Reading an antibody interface with an autophagy-related protein

The target, an autophagy-related protein from an unclassified Symploca: MHFEVRFADFLKMLSKYPDRVPVIVEKSEGSMMPDLDKPKYFVPATLTVSAFIYTIRVRLNLAEEKDLSFLIKKKVITDISNTMETIYSEYEDEDGFLYIAYS

The starting antibody Fv, heavy and light variable domains: VH: QVQLKESGPGLVAPSQSLSITCTVSGLPVTSNYANWVRQPPGKGLEWLGMILYAGSVYYNSTLKSRLSISKDNSKSQIFLKMNSLQTIDDARYYCVRAVTRASPFGYWGQGTLVTVSA VL: QAVVTQESALTTSPGETVTLTCRSSTGAVTAGNFPNWVQEKPDHLFTGLIGATSNRVPGVPARFSGSLIGDKAALTITGAQTEDEAIYFCALGLGDDLVFGGGTKLTVL

The predicted pose of the binder on its target:
Amino acid sequence: MHFEVRFADFLKMLSKYPDRVPVIVEKSEGSMMPDLDKPKYFVPATLTVSAFIYTIRVRLNLAEEKDLSFLIKKKVITDISNTMETIYSEYEDEDGFLYIAYS
Amino acid sequence: QVQLKESGPGLVAPSQSLSITCTVSGLPVTSNYANWVRQPPGKGLEWLGMILYAGSVYYNSTLKSRLSISKDNSKSQIFLKMNSLQTIDDARYYCVRAVTRASPFGYWGQGTLVTVSA
Amino acid sequence: QAVVTQESALTTSPGETVTLTCRSSTGAVTAGNFPNWVQEKPDHLFTGLIGATSNRVPGVPARFSGSLIGDKAALTITGAQTEDEAIYFCALGLGDDLVFGGGTKLTVL
Repeated sequence: MHFEVRFADFLKMLSKYPDRVPVIVEKSEGSMMPDLDKPKYFVPATLTVSAFIYTIRVRLNLAEEKDLSFLIKKKVITDISNTMETIYSEYEDEDGFLYIAYS
Repeated sequence: QVQLKESGPGLVAPSQSLSITCTVSGLPVTSNYANWVRQPPGKGLEWLGMILYAGSVYYNSTLKSRLSISKDNSKSQIFLKMNSLQTIDDARYYCVRAVTRASPFGYWGQGTLVTVSA
Repeated sequence: QAVVTQESALTTSPGETVTLTCRSSTGAVTAGNFPNWVQEKPDHLFTGLIGATSNRVPGVPARFSGSLIGDKAALTITGAQTEDEAIYFCALGLGDDLVFGGGTKLTVL
């Protein structure tokens, strides 16, 4: 998924959320998981991936036995103790957003 | 420690093109976006454009038709190309890297002087 | 074209507090204009000080702070030092551009 961000809007985002990382969360293609009501998140830079997975679980209202995984560029994130800032710095898309899929 | 070094031609004939290479050394911290900025002799700074890690570019709107900014992440290099130079383009050209998402102008190279000679 | 205006020169003394300002020709400066401050020392030694209005670049001394005062962005040096003698540039996001001011030469006597 791609969209173009005007420079003025990019700067407003940086100004409003200087300690957060911009993330787009979408359902992985072919996944049977529920849809999210909101795809765009500005996540605290220091939040761990595991904590963000938990946040998404809650928003999806998943049953306790359902496993939830995050993927970036179709590759499952295995080191979920990393911060969102660390992941963002390695994987940000060309529009300044980190794109994460769930499945 | 992050260091930036610009390498350019020094002297350019009028109407010719300018190419400058910025070599970045050191590890990325929190953001990899970078800028090109120039300073004409005795004058202030002019922003030329910003390139994001994945390659998207935001250009100075008045210079956009003459600029091309690109990068090669495997070589830690950022490139500036400017066409149709005139004496008004005399300046020291700087590669400038963000430190954090909020700090686009944190790390500066030493700059490279470009003179457009008649 | 939008213009960013700064004081051309200011003089202060060691230990004093000095405030540099940054004004836009297009209207009041807000956080959305993404104010940034950069220091230039001889010979063309540039360093970033402040991004996004008030976010100090890591390693910049705490005496440097950024804010909005009235309709302007401001850089405040609390307890100026002799080594703070430099030229200070601000940059604002105006439309699709980052626009630098003309710079303020700060003299510390």

Numbering is sequential along each chain. Binder residues are marked heavy or light, and all others belong to the target. The site spans a helix carrying Phe7, Phe10, Leu11, Leu14 and Ser15, the neighboring Pro18 to Pro22, and an acidic stretch from Glu85 to Glu94. At the start, heavy Trp47, Met50 and Tyr58 and light Leu98 gather around Phe7, light Phe34 rests on the helix, and heavy Arg101 hydrogen-bonds to Tyr88 and the Arg20 backbone.

All structures and binding effects here are computed, and however reasonable they look, none has been measured. Each mutant is compared with the parent sequence, the best design up to that point.

1. Problem: What does light A31D + G32S + D97T do? Solution: The predicted effect is about neutral, and the parent sequence stays. Light Asp31 keeps the hydrogen bond to Ser15, which uses the binder's backbone and so needs no particular side chain. Light Ser32 now packs against Lys12, while light Leu98 loses Leu11, so small gains and losses may cancel.

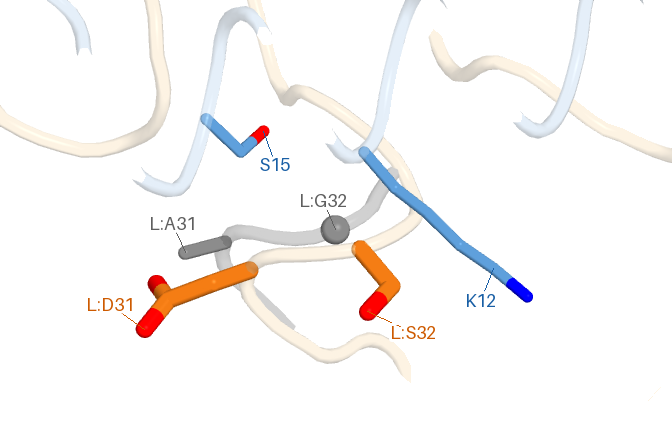
Light G32S and A31D near target Lys12 and Ser15, with old side chains gray, new ones orange and target residues blue. Dashes in these pictures mark polar contacts in a single prediction; the description keeps to bonds found in a majority of the models.

2. Problem: How does heavy Y53R + A54H + S56Y fare? Solution: The predicted effect is negligible, so nothing is kept. Heavy Arg53 and His54 lie more fully against Glu92 than their predecessors, but heavy Tyr56 gives up the serine's hydrogen bond to the Glu94 backbone. Added packing perhaps just offsets the lost bond.

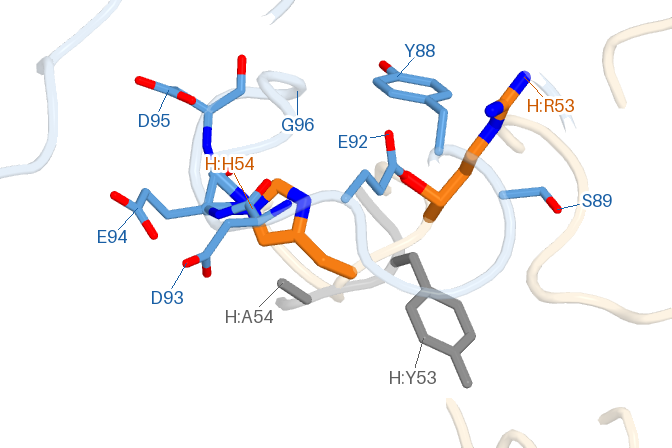
Heavy Y53R and A54H beside target Tyr88 and Glu92 to Glu94.

3. Problem: What follows from heavy T30I + A102P with light L98E? Solution: The predicted effect is strongly negative, and the mutant is dropped. It has no reliable placement on the target, so only the old contacts offer clues. Both heavy positions are marginal in the parent sequence, but light Leu98 covers Phe7 and Leu11, where a charged glutamate would probably be costly.

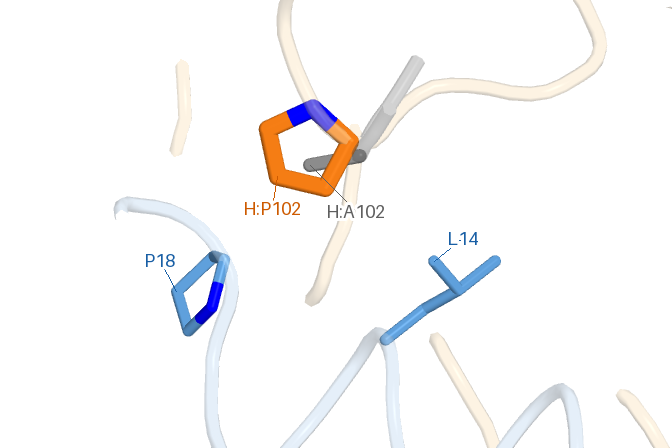
Heavy A102P near target Leu14 and Pro18, with the mutant laid onto the parent's pose.

4. Problem: What about heavy Y33W + Y58L with light G32F? Solution: Here the predicted effect is negative, and the parent sequence stands. The binding position is uncertain. Leucine cannot reproduce heavy Tyr58's hydrogen bond to the Val5 backbone or its flat ring against Phe7 and Phe10, though the other, bulkier replacements could also crowd the helix.

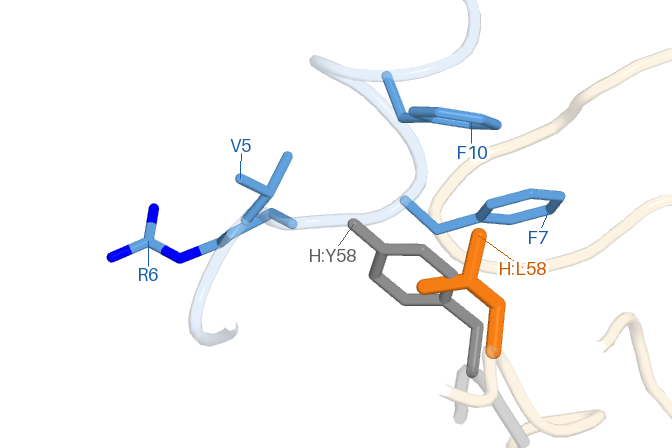
Heavy Y58L beside target Val5, Arg6, Phe7 and Phe10.

5. Problem: What comes of heavy T30R + Y53G with light D97N? Solution: The predicted effect is positive, and this mutant becomes the parent sequence. Heavy Thr30 only grazes Ser89, whereas the long, positively charged arginine reaches Glu90 and forms a salt bridge. Heavy Gly53 and light Asn97 remain marginal, and heavy Met50 gains Phe10. Charge pairing is a plausible cause, but the mutations are not tested separately.

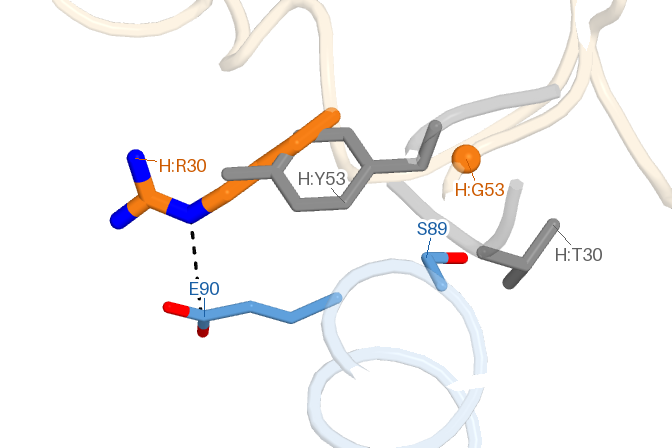
Heavy T30R and Y53G near target Ser89 and Glu90, with the old binder laid onto the new pose.

6. Problem: How does heavy P104L with light A52P + D96R compare? Solution: A large positive effect is predicted, and all three mutations carry forward. Heavy Leu104 reaches Leu14, where proline has no lasting contact, and light Pro52 packs on Ser15 and Pro18, where alanine only skims Ser15. Covering more nonpolar surface probably helps. Light Arg96 stays peripheral, while heavy Arg30 shifts to a salt bridge with Glu85.

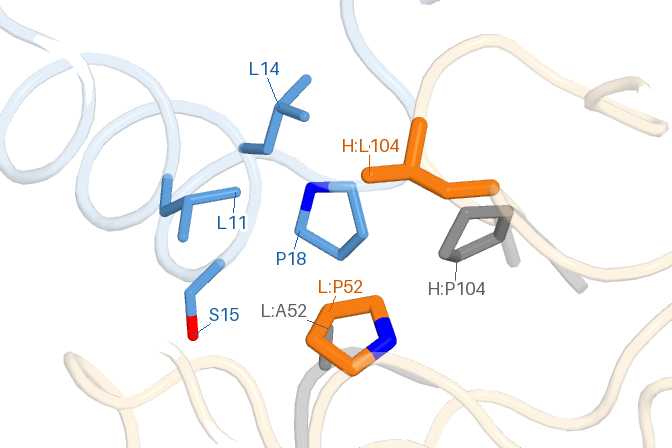
Light A52P and heavy P104L beside target Leu11, Leu14, Ser15 and Pro18.

7. Problem: What happens with light F34A + P35A + L94V? Solution: The predicted effect is sharply negative, so the parent sequence remains. Light Phe34 spans Leu11, Leu14 and Ser15, but alanine reaches only Leu11. The lost ring is the likeliest cause, although light positions 35 and 94, which make no lasting target contact, might affect loop shape.

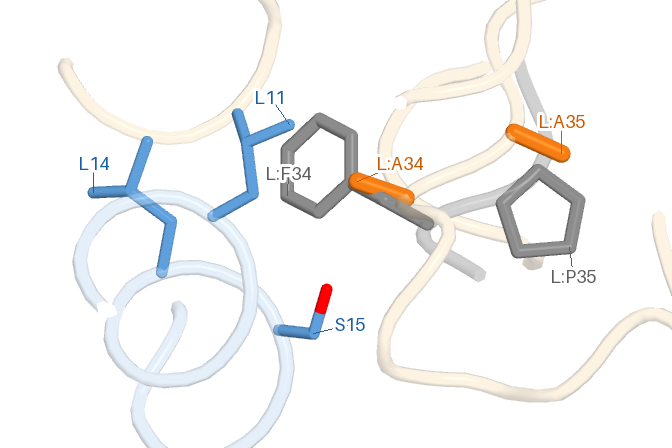
Light F34A and P35A near target Leu11, Leu14 and Ser15.

8. Problem: What is the result of heavy L52I + A102F with light F34M? Solution: This mutant is discarded, with a strongly negative predicted effect. No dependable pose emerges. All three positions pack in the parent sequence: heavy Leu52 on Phe10, heavy Ala102 on Pro18 and light Phe34 on the helix. Each stays hydrophobic, which suggests that shape matters too.

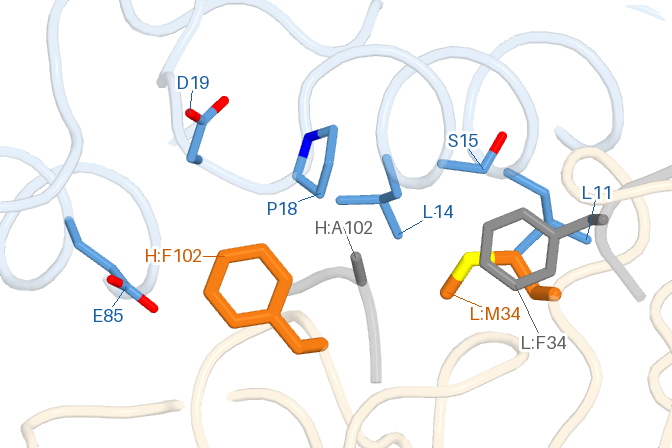
Light F34M and heavy A102F near target Leu11, Leu14, Ser15 and Pro18.

9. Problem: Where does heavy Y58E + L104F with light F34W lead? Solution: The predicted effect is very negative, and nothing carries forward. Without a trustworthy pose, the cause is conjecture. Glutamate puts a charge where heavy Tyr58 lies against Phe7 and Phe10, and the other mutations enlarge side chains already touching Leu14.

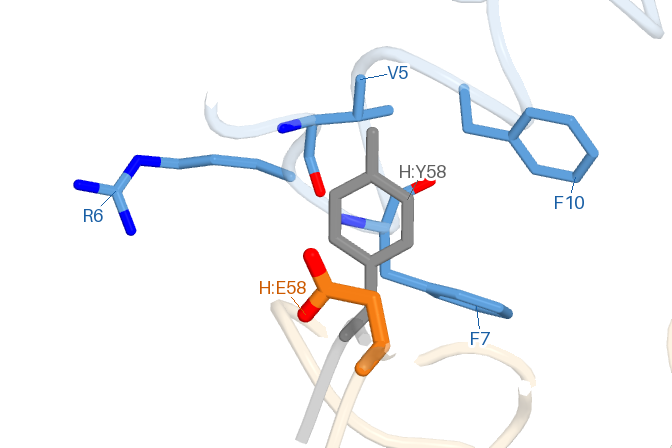
Heavy Y58E beside target Val5, Arg6, Phe7 and Phe10.

10. Problem: What does heavy R30T + Y58F with light R96D change? Solution: The prediction is a large negative effect, leaving the parent sequence in place. Heavy Thr30 touches Glu85 but cannot form the salt bridge. Heavy Phe58 retains Phe7 and Phe10 but, lacking a hydroxyl, loses the bond to Val5. Light Asp96 gains hydrogen bonds to the Phe7 and Ala8 backbone, apparently too little to compensate.

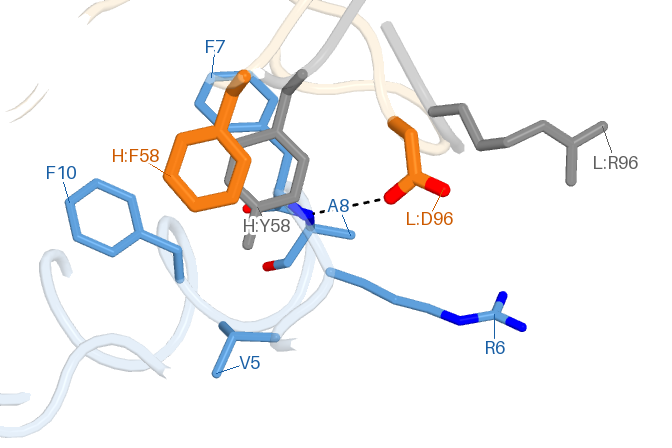
Heavy Y58F and light R96D near target Val5 to Ala8 and Phe10.

11. Problem: How does heavy R30K with light F34I + N97L perform? Solution: Its predicted effect is strongly negative, and it is set aside. Heavy Lys30 keeps the positive charge yet loses the Glu85 salt bridge, and light Ile34 no longer reaches Leu14. Light Leu97 stays marginal, while light Arg96 comes close to the like-charged Arg6. Any of these contact losses, or the repulsion, could contribute.

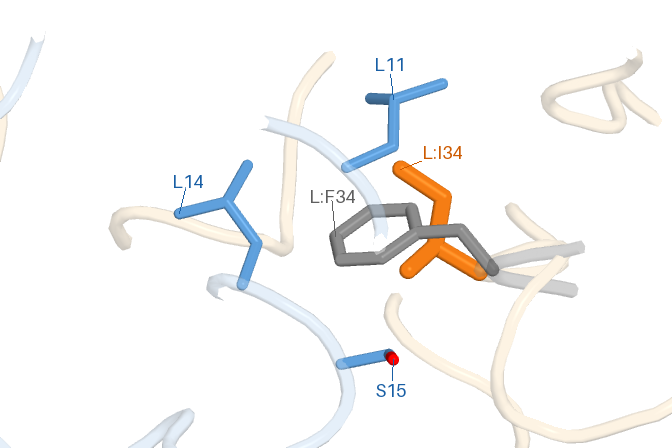
Light F34I beside target Leu11, Leu14 and Ser15.

12. Problem: What of heavy G53R with light F34W + T53V? Solution: A strongly negative effect is predicted, so the parent sequence holds. The mutant cannot be placed with confidence. Heavy Gly53 bonds to Glu92 through its backbone, and a side chain might disturb this, but mutant 2 tolerates arginine there in another setting. Replacing light Phe34 is at least as suspect.

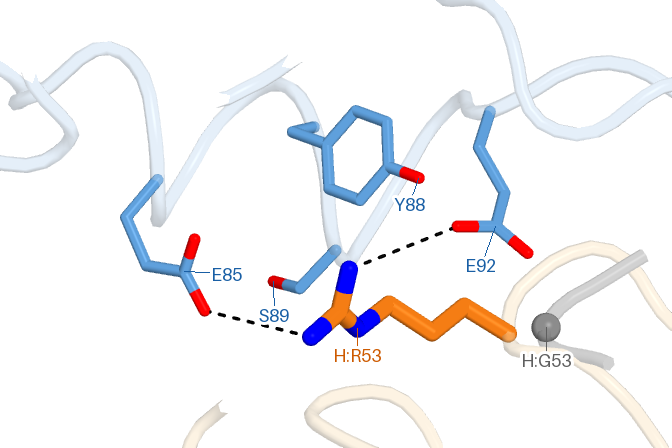
Heavy G53R near target Glu85, Tyr88, Ser89 and Glu92.

13. Problem: What does heavy Y33R with light L94V + R96D bring? Solution: The predicted effect is positive, making this the new parent sequence. Heavy Tyr33 packs on Phe10 and Glu92 and hydrogen-bonds to Tyr88, and arginine trades these for a salt bridge with Glu92. Light Asp96 removes a positive charge near Arg6, and light Val94 stays off the target. Better charge matching may explain the gain. Both light mutations also occur in rejected mutants, so a group's outcome cannot be assigned to each member.

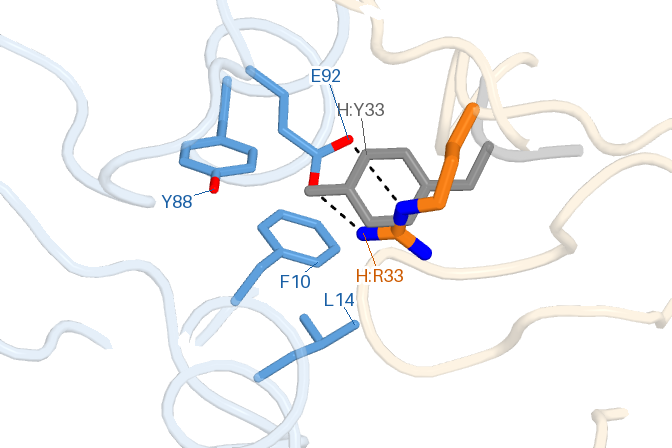
Heavy Y33R beside target Phe10, Leu14, Tyr88 and Glu92.

14. Problem: What follows heavy R30Y with light F34I + D96W? Solution: The predicted effect is markedly negative, and the mutant is not kept. Heavy Tyr30 makes a backbone hydrogen bond to Ser89 but forfeits the Glu85 salt bridge, a plausible cost. Light Trp96 reaches Glu4. Light Ile34 here touches the same residues as phenylalanine, so any harm it does is not evident from the contacts.

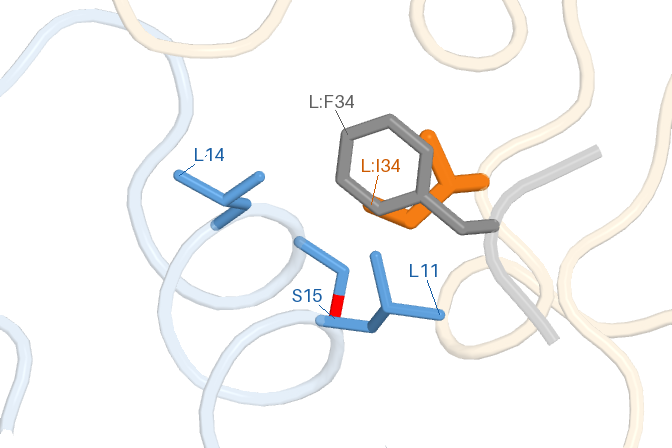
Light F34I against target Leu11, Leu14 and Ser15.

15. Problem: How does heavy V29L + S31D with light L98I turn out? Solution: The parent sequence stays, as the predicted effect is strongly negative. Light Ile98 still packs on Phe7, and both heavy positions are peripheral, so the direct contacts explain little. Heavy Asp31 may be repelled by the acidic stretch, and neighboring heavy Asn32 loses its hydrogen bond to Ser89.

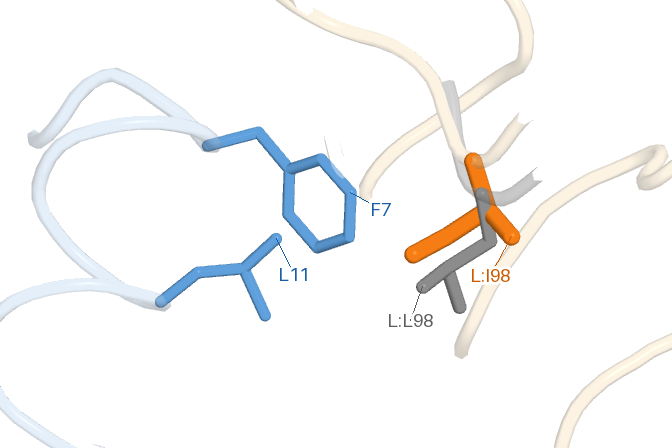
Light L98I beside target Phe7 and Leu11.

16. Problem: What results from heavy S31T with light F34N + P52L? Solution: The predicted effect is large and negative, and the mutations are dropped. Small, polar light Asn34 keeps only Leu11. Light Leu52 adds Leu14 to the proline's contacts, seemingly without replacing the ring. Heavy Thr31 remains marginal, but adjacent heavy Arg30 loses its salt bridge.

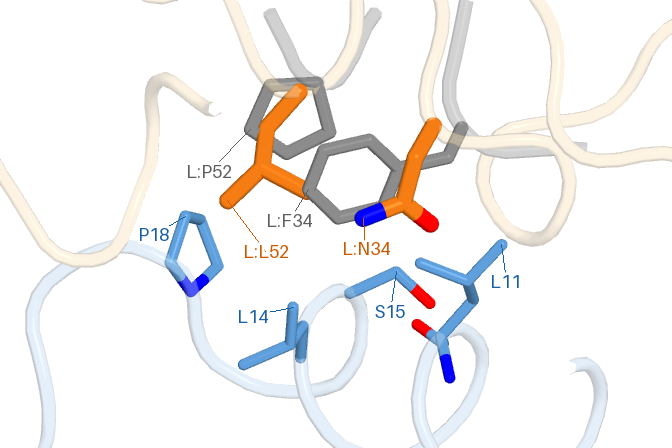
Light F34N and P52L near target Leu11, Leu14, Ser15 and Pro18.

17. Problem: What does heavy L52F + Y58L with light F34Q produce? Solution: A strongly negative predicted effect rules it out. The binder shifts: heavy Phe52 and Leu58 leave Phe10 for Phe3, the Val5 hydrogen bond disappears, and light Gln34 moves to Phe7. Heavy Trp47 and Met50 lose Phe7, suggesting that the original side chains together hold the helix in register.

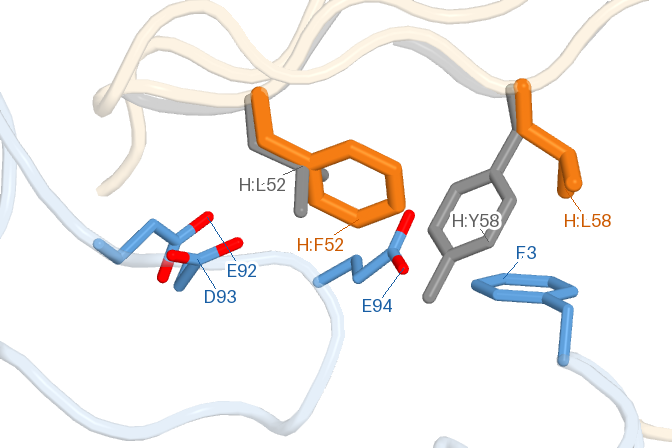
Heavy L52F and Y58L near target Phe3 and Glu92 to Glu94, with the old binder laid onto the new pose.

18. Problem: How does heavy G53Y + S56N with light G93V fare? Solution: The predicted effect is strongly negative, and the parent sequence is retained. No credible pose is found. Asparagine may disrupt heavy Ser56's hydrogen bond to Asp93, and both glycines give way to bulk near the target. The starting design accommodates heavy Tyr53, however, so its size alone is a doubtful explanation.

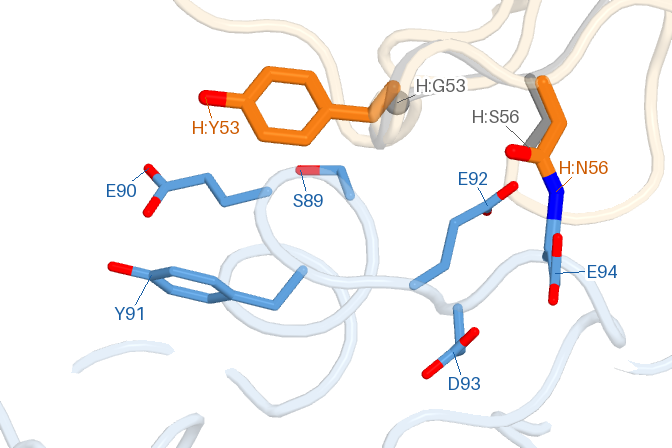
Heavy G53Y and S56N beside target Ser89 to Glu94.

The best design overall is mutant 13: VH: QVQLKESGPGLVAPSQSLSITCTVSGLPVRSNRANWVRQPPGKGLEWLGMILGAGSVYYNSTLKSRLSISKDNSKSQIFLKMNSLQTIDDARYYCVRAVTRASLFGYWGQGTLVTVSA VL: QAVVTQESALTTSPGETVTLTCRSSTGAVTAGNFPNWVQEKPDHLFTGLIGPTSNRVPGVPARFSGSLIGDKAALTITGAQTEDEAIYFCALGVGDNLVFGGGTKLTVL

It carries heavy T30R + Y33R + Y53G + P104L and light A52P + L94V + D97N. It is predicted to bind far better than the start, with a confidently modelled interface.

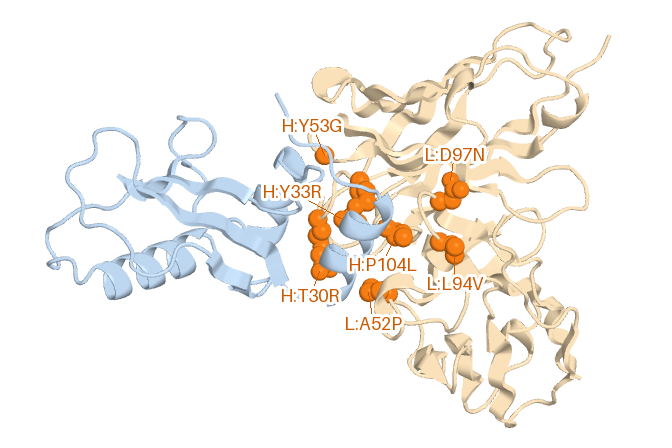
The final complex, with the target pale blue, the binder pale orange and side chains that differ from the start as orange spheres.

For this target, the predictions favor close nonpolar packing on the Phe7 helix. Heavy Trp47, Met50 and light Leu98 surround Phe7, heavy Leu52 covers Phe10, and heavy Tyr58 supplies both a ring and a hydroxyl for the Val5 backbone. Light Phe34 spans Leu11, Leu14 and Ser15, with compact light Pro52 and heavy Ala102 against Pro18.

Along the acidic stretch, they favor arginine at heavy 30 and 33, pairing with Glu85 and Glu92, and small polar groups at heavy Asn32 and Ser56 for Ser89 and Asp93. Heavy Arg101, never varied, links the two regions through Leu14, Pro22, Glu85 and Tyr88.

The predictions argue against placing charge on the hydrophobic patch, giving up heavy Arg30, or replacing heavy Tyr58 or light Phe34, even with similar residues. Every mutant making such a change fares worse, though always alongside other mutations.